Designing a nanobody against a Roadblock/LAMTOR2 domain protein

The target is a Roadblock/LAMTOR2 domain-containing protein from Lymnaeoidea, a group of freshwater snails.

Target sequence, possibly one domain of the protein: MADDMLRSSLECLLEMLLQRGKVSQAFVATVQGEILAKTSGLHVKEQDVMTIVCCLTSSYQGVTRITLFTIAYQCFKLVQSSTLVGRADNSIFVALQGKQTIIVGFAHPSFPGSCIREIQELSQALSQRGL

The site centres on a helical stretch from Glu46 to Thr57. It also takes in a strand from Thr64 to Thr67 and loop residues including Val31, Gln32, Ser58 and Val63.

Starting nanobody, 123 residues: QVQLVESGGGLVQAGGSLRLSCAASGSISGFLRMGWYRQAPGKERELVAAIIRGTIIYYADSVKGRFTISRDNAKNTVYLQMNSLKPEDTAVYYCNFLAILEDGNYIDVYPYWGKGTPVTVSS

Computed backbone of the complex, before any changes:
Amino acid sequence: MADDMLRSSLECLLEMLLQRGKVSQAFVATVQGEILAKTSGLHVKEQDVMTIVCCLTSSYQGVTRITLFTIAYQCFKLVQSSTLVGRADNSIFVALQGKQTIIVGFAHPSFPGSCIREIQELSQALSQRGL
Amino acid sequence: QVQLVESGGGLVQAGGSLRLSCAASGSISGFLRMGWYRQAPGKERELVAAIIRGTIIYYADSVKGRFTISRDNAKNTVYLQMNSLKPEDTAVYYCNFLAILEDGNYIDVYPYWGKGTPVTVSS
């Protein structure tokens, strides 16, 4: 019951995020890999979440390559932040680690700054809810 | 090649205890996450407890205070101590280890699953 209300609330926030037009797909997960909510049609698995978490928590500061959904991304961390950006030919993702969650958004490569900003704003909203 | 073998399941009355174990064959160092899932008939599989990077411990809200996850690095074994069992804990319990592969600047995570061990808690 409480978990269903949390999922519904998060799905609503994700839907509002998509309606702003800067993020095409998104999900929220725990740092343990549990997917709390995702946008319709996104096939994300716990191992994808943990791959992103591994990149975020690594001490390596150079460019890292990972594969998500058969797409190879070149990934780098934003300086002095909990933000990982992955770039591929036709997709970017932005992953941001909050207190107990990771938020990941996907967008077209033409909108990297807007995607980052949208994900940062969602993270702030989740933080105020203890997430 | 890694194979995971669960043991310790069975039938127990409500309020009782069980200790599950999961032993890994082969050399297994560098696991990102070691943990337990469960799946009741007709329900989605859920993460019950996990040890992340050997030190960070997670529990699902439904088992906090009743279940304890631990590991024995010398035996490549993870345990789930289940106390104060309730009928709603009835499920097949699966051991799951997430291996991490790091090769230069490449990172990948690969899951290994046990075959499952049934737990039935009678009222």

Residues are numbered sequentially along each chain, not by an antibody scheme. All structures and binding effects here are computed, not measured, and may be mistaken. Each step substitutes nanobody residues in the incumbent, the best design so far, and is compared with it.

What happens with Leu32Ile and Tyr106Pro together? Leu32, in CDR1, rests on the target's Met50, and Tyr106, in CDR3, on its Arg65.

Result: Predicted affinity is lower, and the starting design stays. No reliable pose emerges, so the contacts cannot show which substitution is responsible.

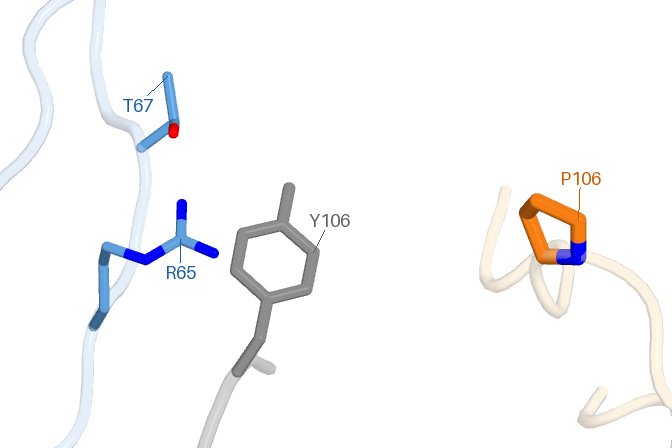
Tyr106Pro overlaid on the earlier pose near target Arg65 and Thr67, with the old side chain gray, the new one orange and target residues blue. In every panel, a dashed line is a polar contact in that particular model; the discussion ignores those that don't recur across predictions.

What if Leu32Ile is paired with Asn105Gly? Leu32 touches the target's Met50, while Asn105, in CDR3, hydrogen-bonds to the backbones of its Val63 and Arg65.

Result: Predicted affinity is again lower, with no dependable pose. Glycine might loosen the loop where it meets the target strand, but its effect is not isolated.

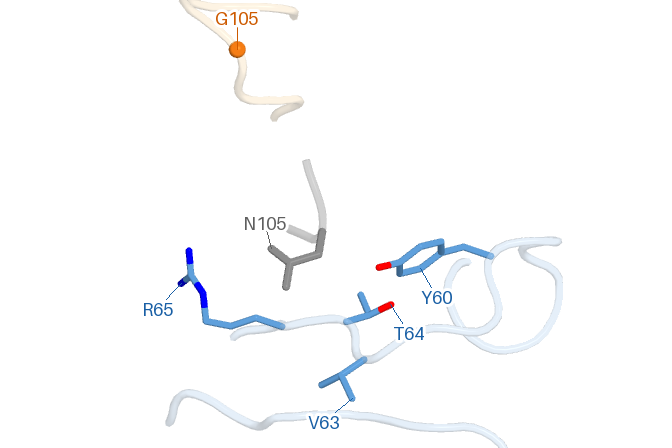
Asn105Gly overlaid on the earlier pose near target Val63, Thr64 and Arg65.

How does Arg33Tyr fare? This CDR1 arginine forms a salt bridge with the target's Glu46 and a hydrogen bond to its Gln32 backbone.

Result: Predicted affinity is higher, and this becomes the incumbent. The pose shifts, with Tyr33 lying against the target's Met50 and Cys54. Nanobody Tyr37 leaves the target's Glu46, while nanobody Asn96 gains a hydrogen bond to its Gln47. Covering nonpolar helix surface with a ring plausibly makes up for the lost polar bonds.

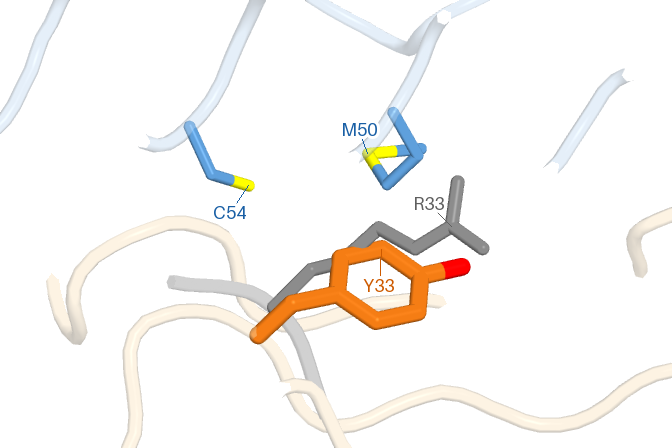
Arg33Tyr with target Met50 and Cys54, the old binder overlaid on the new pose.

What do Leu98Met and Tyr106Pro do? Leu98, in CDR3, now contacts the target's Met50, Thr51 and Cys54, and Tyr106 its Val63 and Arg65.

Result: Predicted affinity is much lower. The variant cannot be placed with confidence, leaving the cause unresolved.

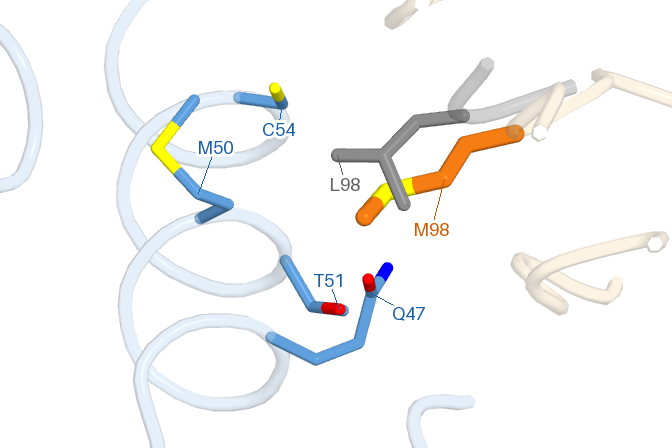
Leu98Met near target Gln47, Met50, Thr51 and Cys54.

What about Leu32Ile alone? In the incumbent, Leu32 sits against the target's Cys54 and Cys55.

Result: The variant has much lower predicted affinity and no reliable pose. Isoleucine is the same size as leucine but branches nearer the backbone, which may fit poorly in this Tyr33 design.

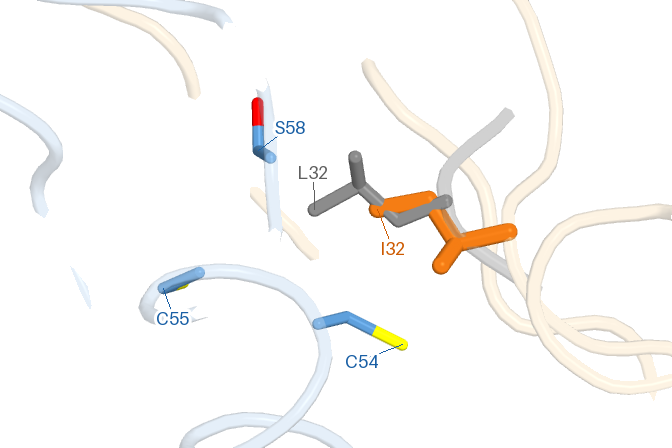
Leu32Ile near target Cys54, Cys55 and Ser58.

How do Leu32Ile and Leu98Met combine? Both leucines touch the target's Cys54, with Leu32 also reaching Cys55, and Leu98 reaching Met50 and Thr51.

Result: Once more, predicted affinity is much lower and the pose uncertain. Leu32Ile alone does as much, so little is learned about methionine.

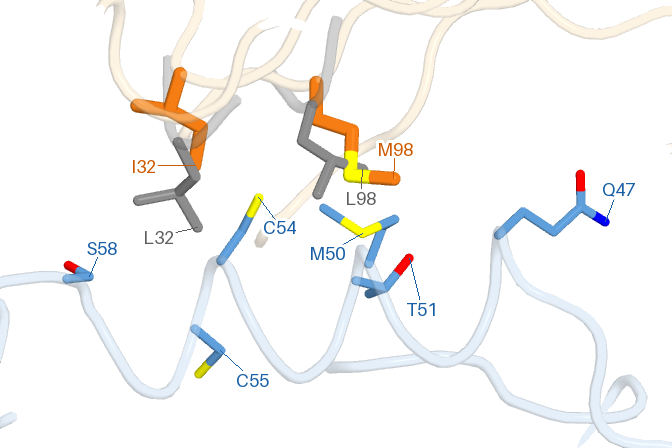
Leu98Met and Leu32Ile near target Met50, Thr51, Cys54 and Cys55.

What do Leu32Ile and Tyr106Pro do alongside Tyr33? Leu32 contacts the target's Cys54 and Cys55, and Tyr106 its Val63 and Arg65.

Result: Predicted affinity is lower. The drop is smaller than for Leu32Ile alone, but without a trustworthy pose there is no structural explanation.

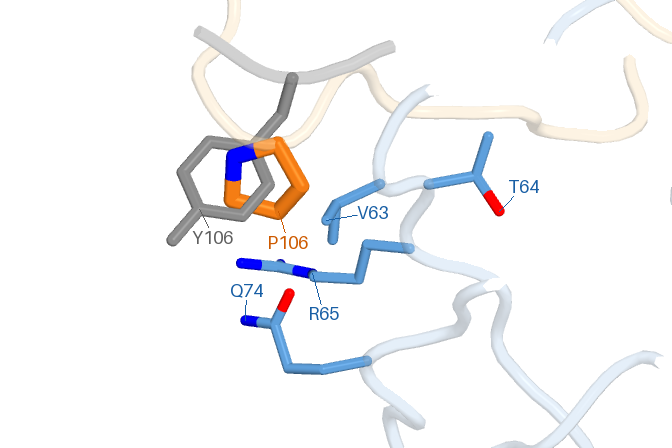
Tyr106Pro near target Val63, Thr64 and Arg65.

What comes of Gly30Ser in CDR1 with Ile57Thr in CDR2? Neither original residue touches the target consistently.

Result: The pair gives lower predicted affinity and no settled pose. Contacts do not explain this, though a change in loop shape might.

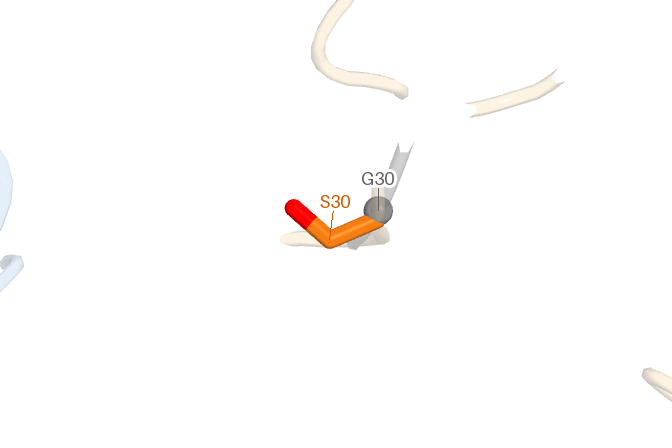
Gly30Ser, with no target residue close enough to draw.

What if Tyr33Lys comes with Asn105Gly? Tyr33 covers the target's Met50 and Cys54, while Asn105 now only grazes its Tyr60 and Val63.

Result: Predicted affinity is much lower, and no convincing pose is found. Either substitution could be responsible.

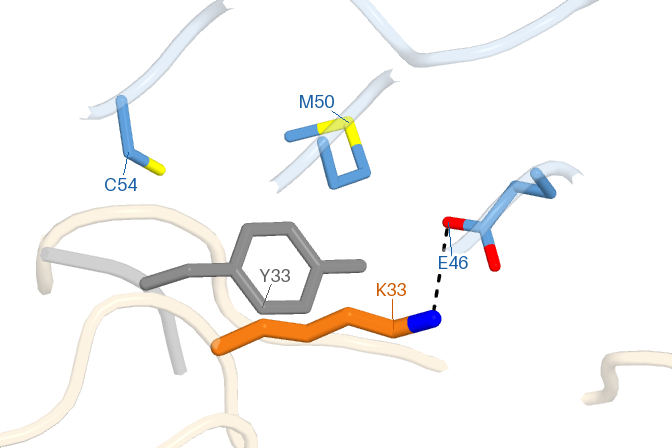
Tyr33Lys near target Glu46, Met50 and Cys54.

And if Tyr33Lys comes with Leu98Met? Both original residues lie on the target's Met50 and Cys54, and Leu98 also touches its Thr51.

Result: Predicted affinity is much higher, making this the incumbent. The pose shifts again. Lys33 forms a salt bridge with the target's Glu46 and a hydrogen bond to its Gln32 backbone, and both Lys33 and Met98 press on its Met50. In the nanobody framework, Tyr37 regains its bond to the target's Glu46, and Leu47 meets its Gln32.

Lysine's charged tip and nonpolar stem seem to suit this mixed surface. Neither substitution earns the credit alone, however, and both have appeared in losing pairs.

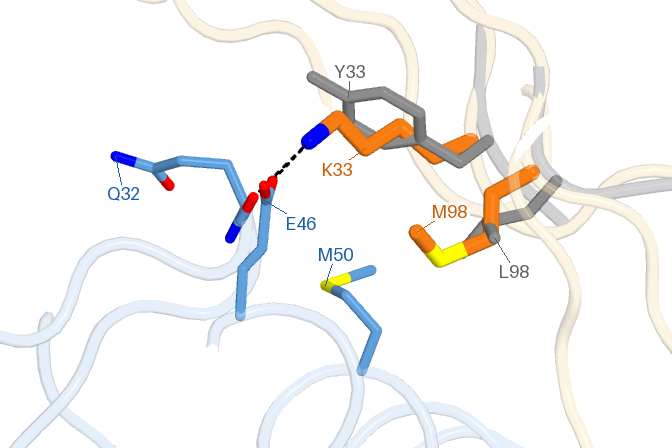
Tyr33Lys and Leu98Met with target Gln32, Glu46 and Met50, the old binder overlaid on the new pose.

What is the effect of Tyr106Pro with Asp108Glu, both in CDR3? Tyr106 now lies along the target's Arg65 and Ile66 and hydrogen-bonds to its Thr67. Asp108 just brushes its Gln47 and Thr51.

Result: Predicted affinity is much lower. Pro106 touches only the target's Arg65, Glu108 makes no lasting contact, and nanobody Asn105 loses its bonds to the target's Val63 and Arg65 backbones. Proline restricts the backbone and may disturb pairing with the strand, although it is never tested alone.

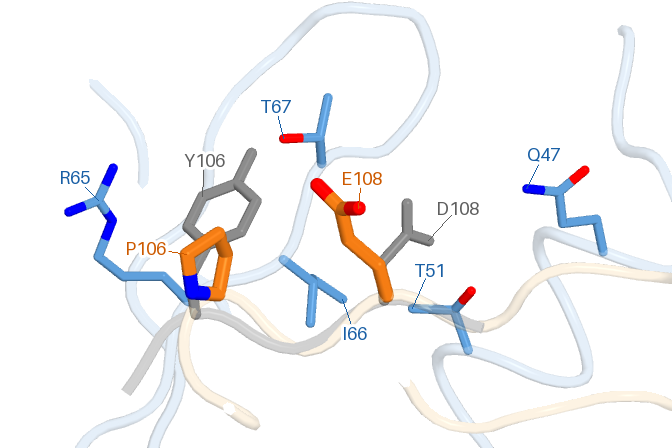
Tyr106Pro and Asp108Glu near target Gln47, Thr51, Arg65, Ile66 and Thr67.

How do Met98Phe and Tyr110Leu fare? Met98 touches the target's Met50, while Tyr110, also in CDR3, has no consistent partner.

Result: Predicted affinity is higher, and both are carried forward. Phe98 spreads across the target's Glu46, Gln47 and Met50, Leu110 skims its Gln47, and nanobody Leu32 adds a contact with its Val53. Broader coverage of the helix by the ring is a likely reason, but the two effects are not separated.

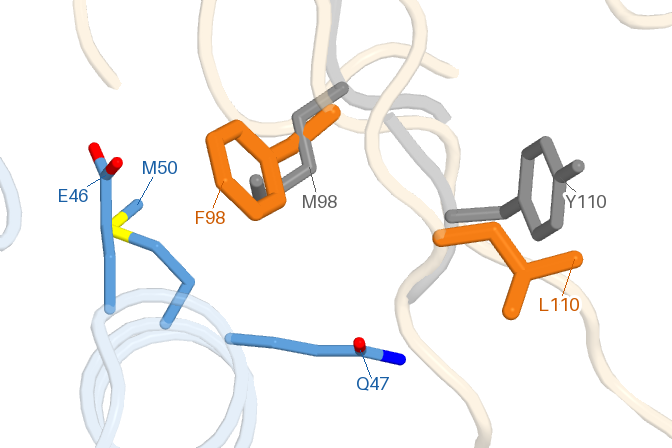
Met98Phe and Tyr110Leu with target Glu46, Gln47 and Met50.

What about Lys33Arg with Tyr106Glu? Lys33 engages the target's Gln32, Glu46 and Met50, and Tyr106 rests on its Arg65 and Ile66.

Result: Predicted affinity is about the same, so the incumbent stays. Arg33 reproduces lysine's contacts, suggesting that either long, positive side chain can serve. Glu106 hardly reaches the target's Arg65 and forms no salt bridge, and nanobody Asn105 loses its bond to the target's Val63.

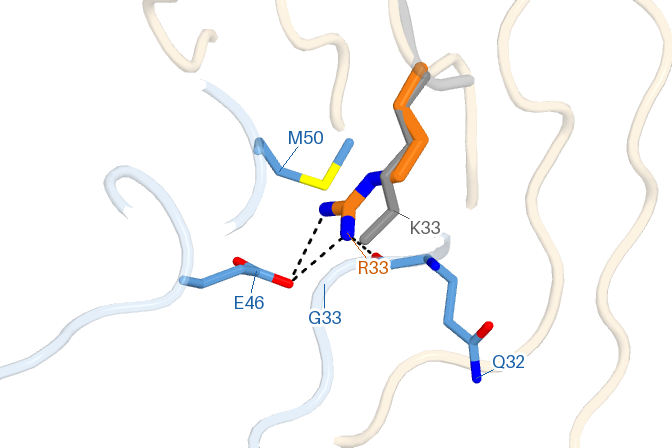
Lys33Arg with target Gln32, Glu46 and Met50.

What does Asp103Ser do? This CDR3 aspartate makes only a glancing contact with the target's Arg65.

Result: Predicted affinity is essentially unchanged, and the substitution is not kept. Ser103 has no steady partner, so the negative charge probably contributes little here.

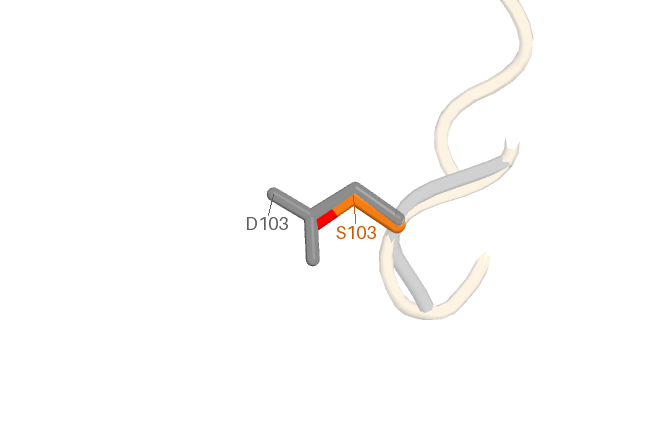
Asp103Ser, with no target residue close enough to draw.

What happens with Leu32Ile and Ile100Pro? Leu32 nestles against the target's Met50, Val53 and Cys54, and Ile100, in CDR3, against its Cys54.

Result: This pair has lower predicted affinity. Ile32 keeps the same partners, but Pro100 scarcely touches the target's Cys54, and nanobody Ile56 loses its contact with the target's Val31. Thinner coverage of the helix may be the cost, though isoleucine's shape could also contribute.

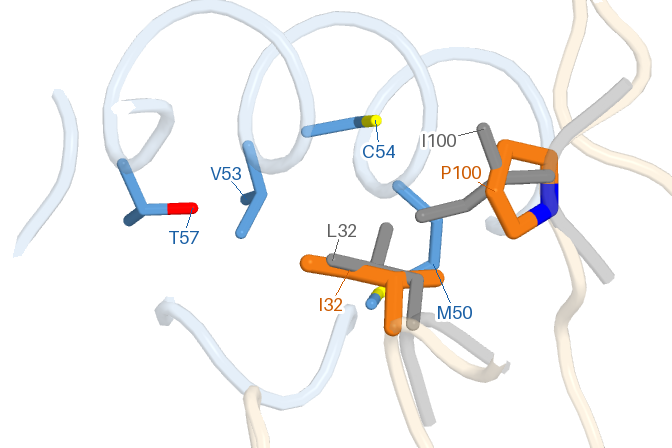
Leu32Ile and Ile100Pro with target Met50, Val53, Cys54 and Thr57.

How does Asn105Thr fare? Asn105 hydrogen-bonds to the target's Val63 backbone and meets its Arg65 through packing and hydrogen bonds, one of them backbone to backbone.

Result: Predicted affinity holds about level, and Asn105 stays. Thr105 retains only the backbone bond with the target's Arg65, and nanobody Tyr106 slips off the target's Ile66. The main chain seems to matter more here than asparagine's extra contacts.

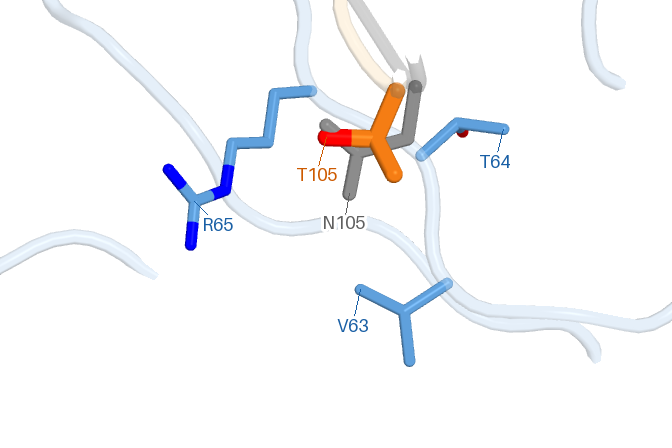
Asn105Thr with target Val63, Thr64 and Arg65.

The best design overall comes from the Met98Phe and Tyr110Leu step and differs from the start by Arg33Lys, Leu98Phe and Tyr110Leu. Its predicted affinity is much higher than the starting nanobody's, and its interface is modelled with confidence.

Final sequence: QVQLVESGGGLVQAGGSLRLSCAASGSISGFLKMGWYRQAPGKERELVAAIIRGTIIYYADSVKGRFTISRDNAKNTVYLQMNSLKPEDTAVYYCNFFAILEDGNYIDVLPYWGKGTPVTVSS

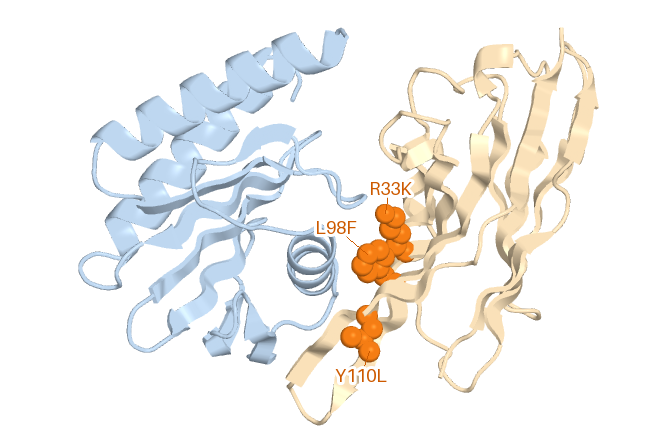
The final complex, with the target pale blue, the binder pale orange and side chains that differ from the start as orange spheres.

So what does this target want from a binder? The predictions favor nonpolar cover for its helix around Met50 and Cys54, supplied by the nanobody's Leu32, Phe98, Ile100 and Val109. Beside these, they favor a long, positive side chain at nanobody position 33, reaching the target's Glu46 and Gln32 backbone, although tyrosine also serves in a different pose.

In the best model, nanobody Tyr37 also bonds to the target's Glu46, while CDR2 covers its Val31 and Gln32 and bonds to its Thr57 through Arg53. CDR3 positions 105 and 107 pair with the target's Arg65 backbone. Side chains look less critical in this loop, with serine tolerated at 103, threonine at 105 and, alongside Arg33, glutamate at 106.

The predictions argue against isoleucine at nanobody position 32. They also suggest caution with proline at 100 or 106, glycine at 105 and Gly30Ser with Ile57Thr, though these are tested only in pairs. Because the pose can shift, a residue from a losing pair may still be worth trying with another partner.